The target is a putative hydrolase of the HAD superfamily from Thermodesulfobacteriota, possibly a single domain of the full protein. The site combines a mostly helical stretch, offering nonpolar surface, exposed backbone and some acidic side chains, with a nearby loop bearing a tyrosine and an arginine.

Target sequence: MIDALIFDLDNTVYPASASLFPLIDARINRYMMEHAGIPEDQVDHLRRSYWKEYGLTMVGLTLHHGVDPEEYLEYVHDVNVMDVLQPCPELAISLAALPGTKVILTNGSLGHAHRVLEALGIRDVFTEIFDVRLASYRPKPYPEPYREVLKRLGYAGSRCIMVEDMALNLKTAKDFGMSTVLIGPGNGETYVDVRIDEVATFPAAYEQILQLLE

Starting minibinder, 64 residues: MDLEEFIESLDEDNKNKLKALVFQIELATERILTTDDPEEKEKLIKMLKKVIKKFIEAIERVKQ

Backbone model:
Amino acid sequence: MIDALIFDLDNTVYPASASLFPLIDARINRYMMEHAGIPEDQVDHLRRSYWKEYGLTMVGLTLHHGVDPEEYLEYVHDVNVMDVLQPCPELAISLAALPGTKVILTNGSLGHAHRVLEALGIRDVFTEIFDVRLASYRPKPYPEPYREVLKRLGYAGSRCIMVEDMALNLKTAKDFGMSTVLIGPGNGETYVDVRIDEVATFPAAYEQILQLLE
Amino acid sequence: MDLEEFIESLDEDNKNKLKALVFQIELATERILTTDDPEEKEKLIKMLKKVIKKFIEAIERVKQ
Repeated sequence: MIDALIFDLDNTVYPASASLFPLIDARINRYMMEHAGIPEDQVDHLRRSYWKEYGLTMVGLTLHHGVDPEEYLEYVHDVNVMDVLQPCPELAISLAALPGTKVILTNGSLGHAHRVLEALGIRDVFTEIFDVRLASYRPKPYPEPYREVLKRLGYAGSRCIMVEDMALNLKTAKDFGMSTVLIGPGNGETYVDVRIDEVATFPAAYEQILQLLE
Repeated sequence: MDLEEFIESLDEDNKNKLKALVFQIELATERILTTDDPEEKEKLIKMLKKVIKKFIEAIERVKQ
């Protein structure tokens, strides 16, 4: 039995082809150059390095460049989501029809999540939005945000499904006993229970998870 | 009232600002204690002093 469905936001509740995250990428690059003083030719290297070491560029910028995480989040999420996202009423209906509590767990900011969910017309599906502040700016795949989400929901991980586009974030979810759904390409990771191409097909993945738990 | 309870009592903007400063302090402190690079340690200590000063100033501003 599944009691909760935990969704990532970016590239999960909307497809990567929507081109929203490239707008955020551009803001991250600009922030690094203009506000953190990072030479343009070092930006890609540092983003890759910080992502690999810390799971999120913001953590590396905070530690190594003294970046204020609130200033950073405000800047990089200053994008017009309505330029690239369209309402998805069929998605709202299909997700609302599934049993259990539905929440967002994002490494982004609450304000950005609200704007995305409103633009997609699926805000009312989710009873709560947990942003990077939930675990005091410690992002997925650190264990703290998973622990805090489970504490707030009051369910064991074995009663939850996590839906993510980043396989590494699902590895930690599996460590907490969650069922795992990967959106997008994978590499046969043993900790991914079901892989789908887009969130619209999640109801079928949900049924597959139920069969696996049997 | 302890510091955590005080911060949690604030409006969202002030709460988030103070929590971000606490995160910066915690992150720098953890790295200072674990790094073997004396240049990195010195840089982090200087940064930590600045962040602590900003935290104290933010506390004072909120209490006004």

All structures here are models, and every verdict on whether a mutation helps, hurts or leaves binding alone comes from computation, not measurement.

The starting binder works through its second helix. Its N16, A20, F23, Q24 and L27 lie across a surface formed by the target's V59, T62, L63, P69, E70 and Y137, while its E30 and R31 form salt bridges with target R138 and E53. Each mutant is made from, and compared with, the best design so far, called the baseline.

## Mutant 1: position 47

The first mutation is M to F at position 47, in the binder's third helix, where methionine only grazes target T62, L63 and G66. Computed binding goes down. The phenylalanine merely brushes T62 and G66, although binder L44 now rests against target L63. Probably the rigid ring fits this margin less well than a flexible chain. M47 stays.

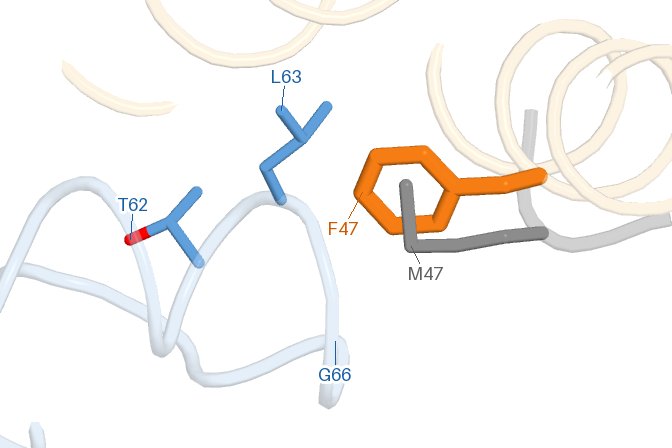
M to F at position 47 near target T62, L63 and G66, with the old side chain in gray, the new one in orange and target residues in blue. These views use one predicted model apiece and draw its polar contacts as dashes; the text follows the consensus of the predictions, so the two can differ.

## Mutant 2: position 44

Also in the third helix, L44 makes marginal contact with target L63. Changing L to E at position 44 is computed to be unfavorable. The mutant cannot be placed reliably on the target, so there are no contacts to interpret. A charge may be a poor substitute for leucine beside a nonpolar patch, but that is a guess. The baseline is unchanged.

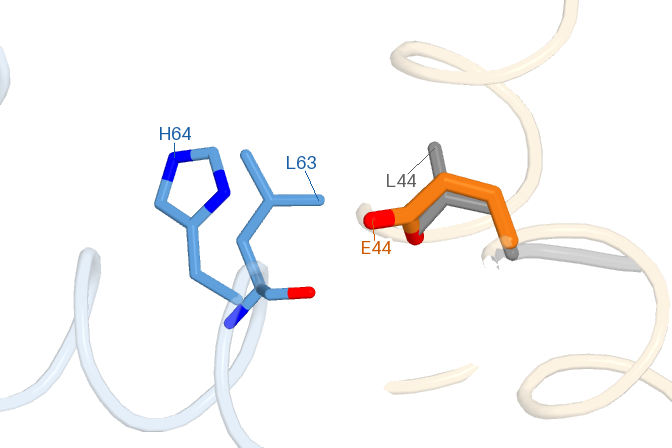
L to E at position 44, overlaid on the earlier design's pose, with target L63 and H64.

## Mutant 3: position 44

The same leucine, with its light touch on L63, now gets a nonpolar replacement: L to F at position 44. This mutant is predicted to bind more weakly. The ring just reaches target Y54, and the interface rearranges. Binder F23 and M47 pick up target V59 and H64, respectively, but F23 leaves T62 and P69, and binder N16 loses its backbone hydrogen bond to Y137. The extra bulk seems to shift the binder off its seat. With both charge and size faring poorly here, leucine stays.

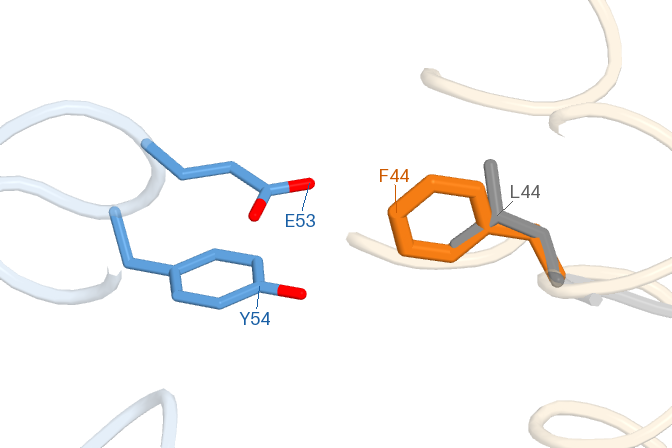
L to F at position 44, with the old binder overlaid on the new pose, near target E53 and Y54.

## Mutant 4: position 21

Binder L21 sits in the second helix and has no consistent contact with the target. With L to K at position 21, computed binding goes up sharply. The lysine forms a salt bridge with target D68, and binder Q24 gains a hydrogen bond to the backbone of G66, while the bridge from binder E30 to R138 disappears. The likely benefit is that an idle greasy side chain beside an acidic residue gives way to a polar one, though the salt bridge need not be the whole explanation. This becomes the baseline.

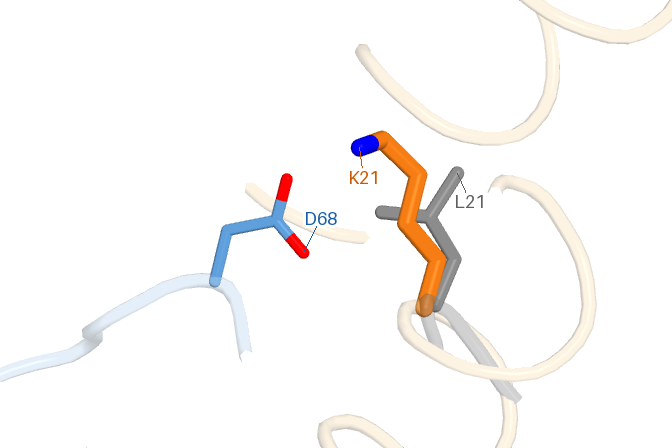
L to K at position 21, with target D68.

## Mutant 5: position 47

In the new baseline, binder M47 lies against target G66, and M to F at position 47 is tried in this setting. The mutant is predicted to bind much more weakly. Phenylalanine still contacts G66 and binder L44 again meets L63, but the hydrogen bond from Q24 to the G66 backbone is gone. The ring may crowd this loop, which would fit its poor showing in both backgrounds. Methionine is kept.

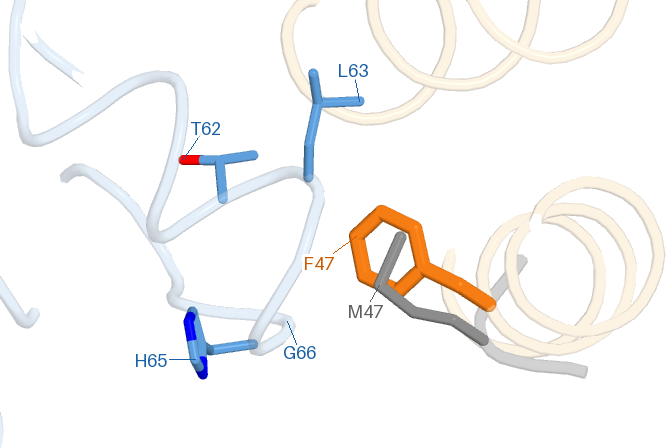
M to F at position 47 in the K21 background, with target T62, L63, H65 and G66.

## Mutant 6: position 28

Next is A to Y at position 28, where the second helix's small alanine hardly reaches target L63. The mutation is computed to be favorable. Tyrosine packs against T62 and L63 and hydrogen-bonds to the T62 backbone, while binder Q24 gives up its own contact with T62. There appears to be spare room here, and tyrosine can both fill it with a ring and offer a hydroxyl to the backbone. Y28 joins K21 in the baseline.

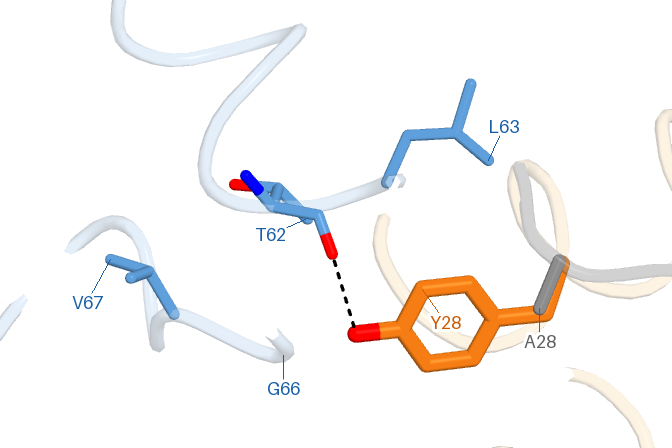
A to Y at position 28, with target T62, L63, G66 and V67.

## Mutant 7: position 23

Binder F23 touches target T62, P69, Y137 and R138, spanning both halves of the site. On going from F to L at position 23, computed binding drops steeply. Leucine holds only P69 and Y137. The neighbors suffer too: binder N16 loses its backbone hydrogen bond to Y137, A20 loses its packing on Y137, and E26 loses a salt bridge with R138. Being hydrophobic is apparently not enough, and the broad, flat ring probably seats the whole helix. F23 remains.

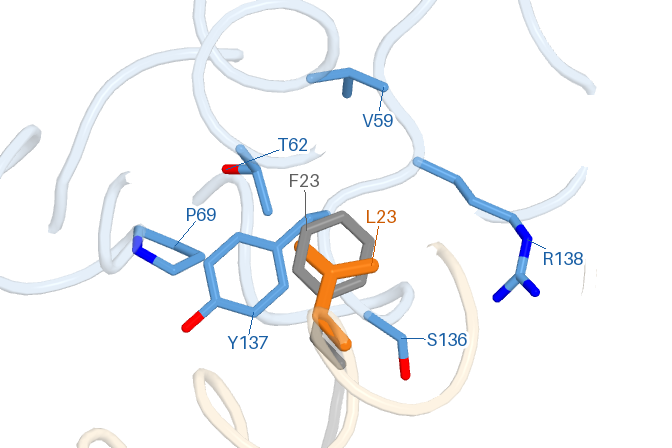
F to L at position 23, among target V59, T62, P69, S136, Y137 and R138.

## Mutant 8: position 24

At this stage binder Q24 packs against target P69. The mutation is Q to W at position 24, and computed binding goes down. Tryptophan itself touches plenty: T62, G66, V67, D68 and P69. However, binder N16 loses both E70 and its hydrogen bond to Y137, and F23 comes off T62. The bulky indole plausibly wins its contacts by displacing the helix, a reminder to look beyond the mutated residue. The baseline keeps glutamine.

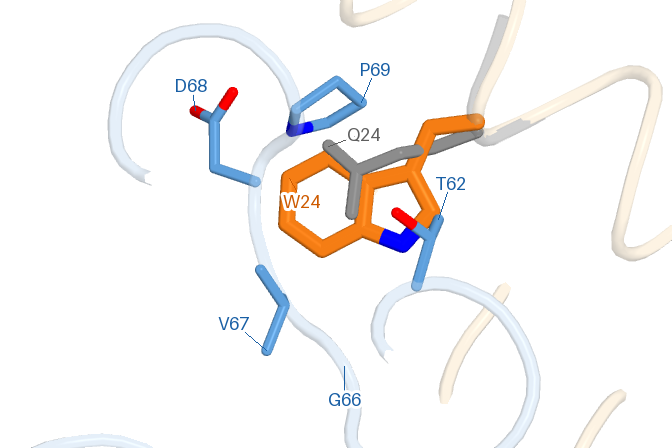
Q to W at position 24, with target T62, G66, V67, D68 and P69.

## Mutant 9: position 21

Changing K to S at position 21 replaces the lysine that pairs with target D68. Computed binding is essentially unchanged. Serine makes no lasting contact, but binder K54 takes over the salt bridge to D68. Binder Q24 also regains T62, and F23 loses R138. The earlier gain may therefore owe something to removing leucine, or D68 may be equally well served by either lysine. With no advantage to serine, K21 is retained.

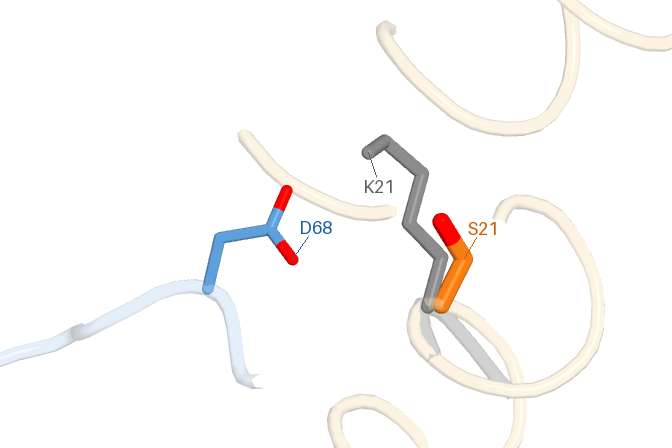
K to S at position 21, with target D68.

## Mutant 10: position 27

Binder L27 nestles against target V59, T62 and L63. Mutating L to Y at position 27 is computed to be strongly unfavorable. No trustworthy pose emerges, so the cause cannot be read from contacts. A reasonable inference is that leucine already fills this nonpolar spot, leaving no room for a longer ring with a polar tip. Leucine stays in the baseline.

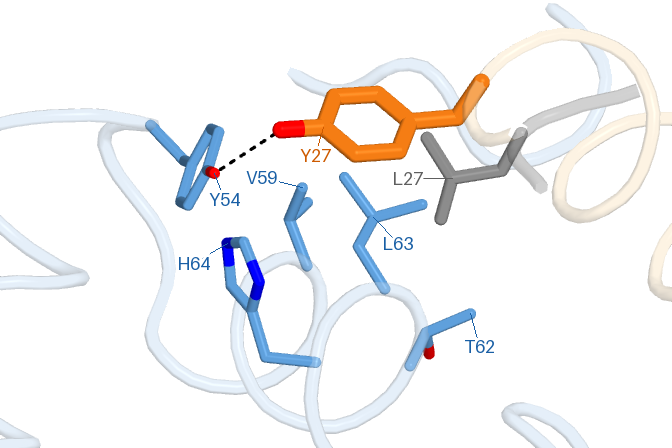
L to Y at position 27, with target Y54, V59, T62, L63 and H64.

## Mutant 11: position 43

From the third helix, binder K43 hydrogen-bonds to the backbone of target H64. The charge reversal K to E at position 43 gives a mutant predicted to bind more weakly. Glutamate finds no steady partner. Lysine can donate a hydrogen bond to a backbone carbonyl and a carboxylate cannot, which likely explains the loss. The mutation is dropped.

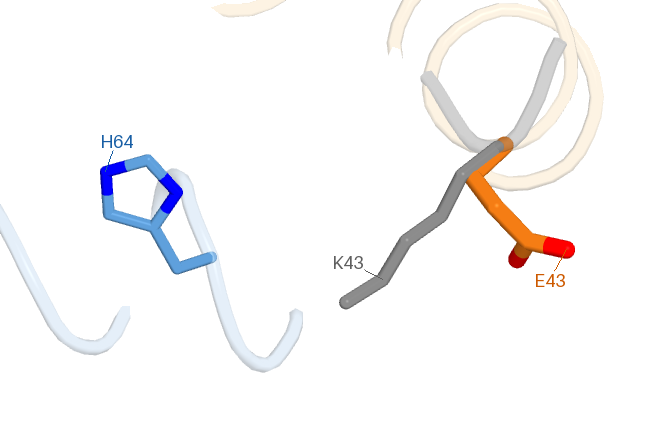
K to E at position 43, with target H64.

## Mutant 12: position 23

This mutant has F to R at position 23, replacing the ring that contacts target T62, P69, Y137 and R138. Computed binding falls. Arginine packs against Y137 and R138 but abandons T62 and P69, and its positive charge sits close to that of R138. Binder L27 also loses V59. Like leucine, arginine covers only part of phenylalanine's footprint, and charge repulsion may contribute. F23 is kept again.

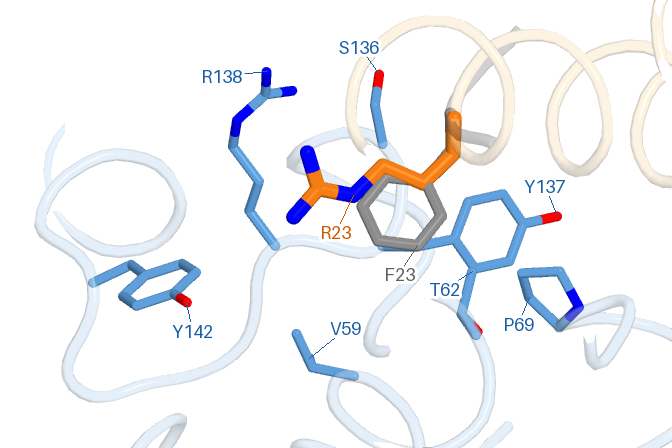
F to R at position 23, among target V59, T62, P69, S136, Y137, R138 and Y142.

## Mutant 13: position 24

Binder Q24, still resting on target P69, is changed again: Q to M at position 24. The result is predicted to bind more tightly. Methionine packs against T62, D68 and P69, with no contacts lost elsewhere. Slim and flexible, it presumably adds nonpolar surface without the displacement seen with tryptophan. M24 is carried forward with K21 and Y28.

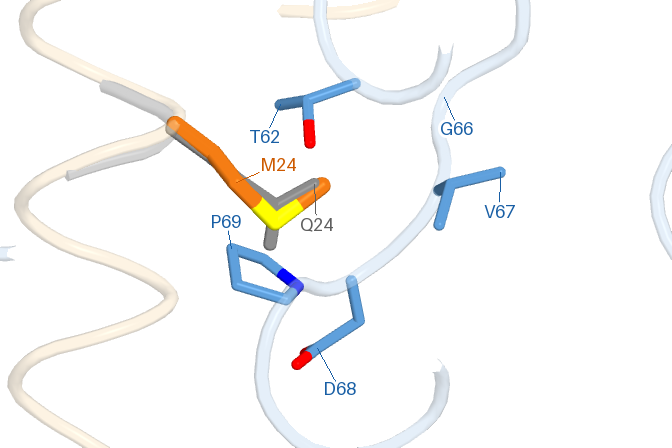
Q to M at position 24, with target T62, G66, V67, D68 and P69.

## Mutant 14: position 19

Binder K19, in the second helix, only skims target Y137. With K to R at position 19, computed binding holds about level. Arginine skims Y137 in the same way, so this peripheral position seems indifferent to which basic side chain it carries. The baseline keeps lysine.

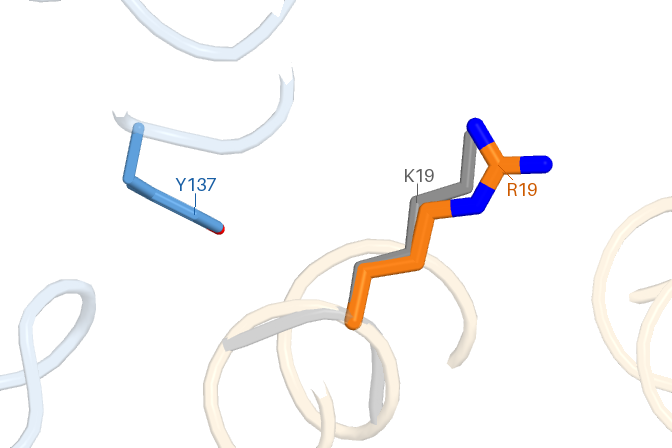
K to R at position 19, with target Y137.

## Mutant 15: position 26

Binder E26 forms a salt bridge with target R138, and E to D at position 26 shortens the side chain by one carbon. The change is computed to be roughly neutral. Aspartate has no stable contact with the target, which suggests the bridge contributes little, as is common for ion pairs exposed to water. E26 stays.

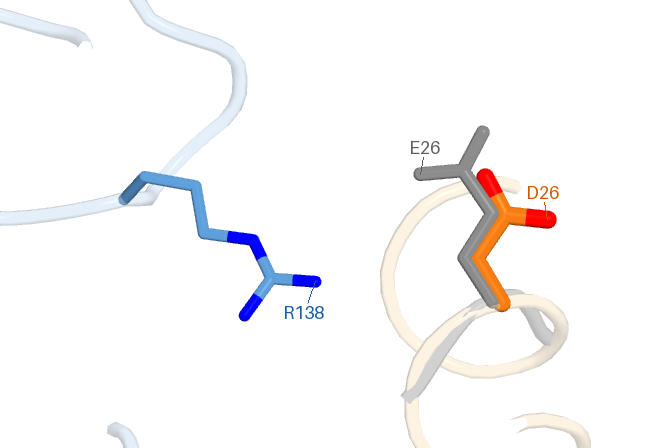
E to D at position 26, with target R138.

## The resulting design

The best design is mutant 13, carrying L to K at position 21, Q to M at position 24 and A to Y at position 28. It is predicted to bind far more tightly than the starting design, with a confidently modelled interface.

Final sequence: MDLEEFIESLDEDNKNKLKAKVFMIELYTERILTTDDPEEKEKLIKMLKKVIKKFIEAIERVKQ

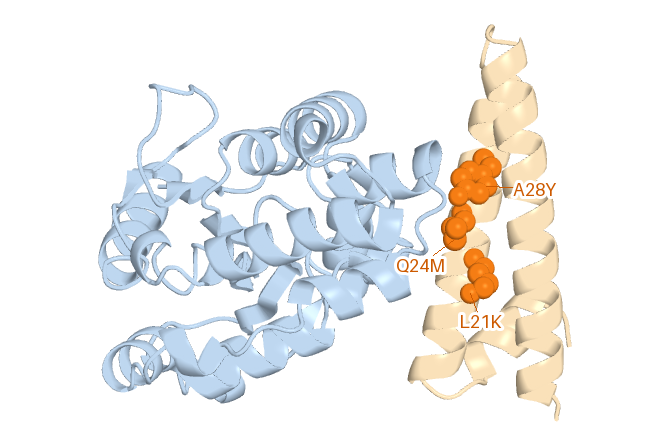
The final complex, with the target in pale blue, the binder in pale orange and side chains that differ from the start as orange spheres.

## What this target wants

The predictions favor a helix laid across target T62, L63, P69 and Y137. At its core, the binder does best with phenylalanine at 23, leucine at 27, a flexible nonpolar methionine at 24, and tyrosine at 28 to combine packing with a backbone hydrogen bond. Binder N16 and A20, never varied here, hold the end near target E70 and Y137.

At the rim, the models favor a polar residue at binder position 21, with a lysine there or at 54 available to target D68, and lysine at 43 for the H64 backbone. Positions 19 and 26 tolerate conservative swaps.

The predictions argue against leucine or arginine at 23, glutamate at 43 or 44, and aromatic bulk at 24, 27, 44 or 47. Added size appears to pay only where there is room for it and the existing contacts stay largely in place.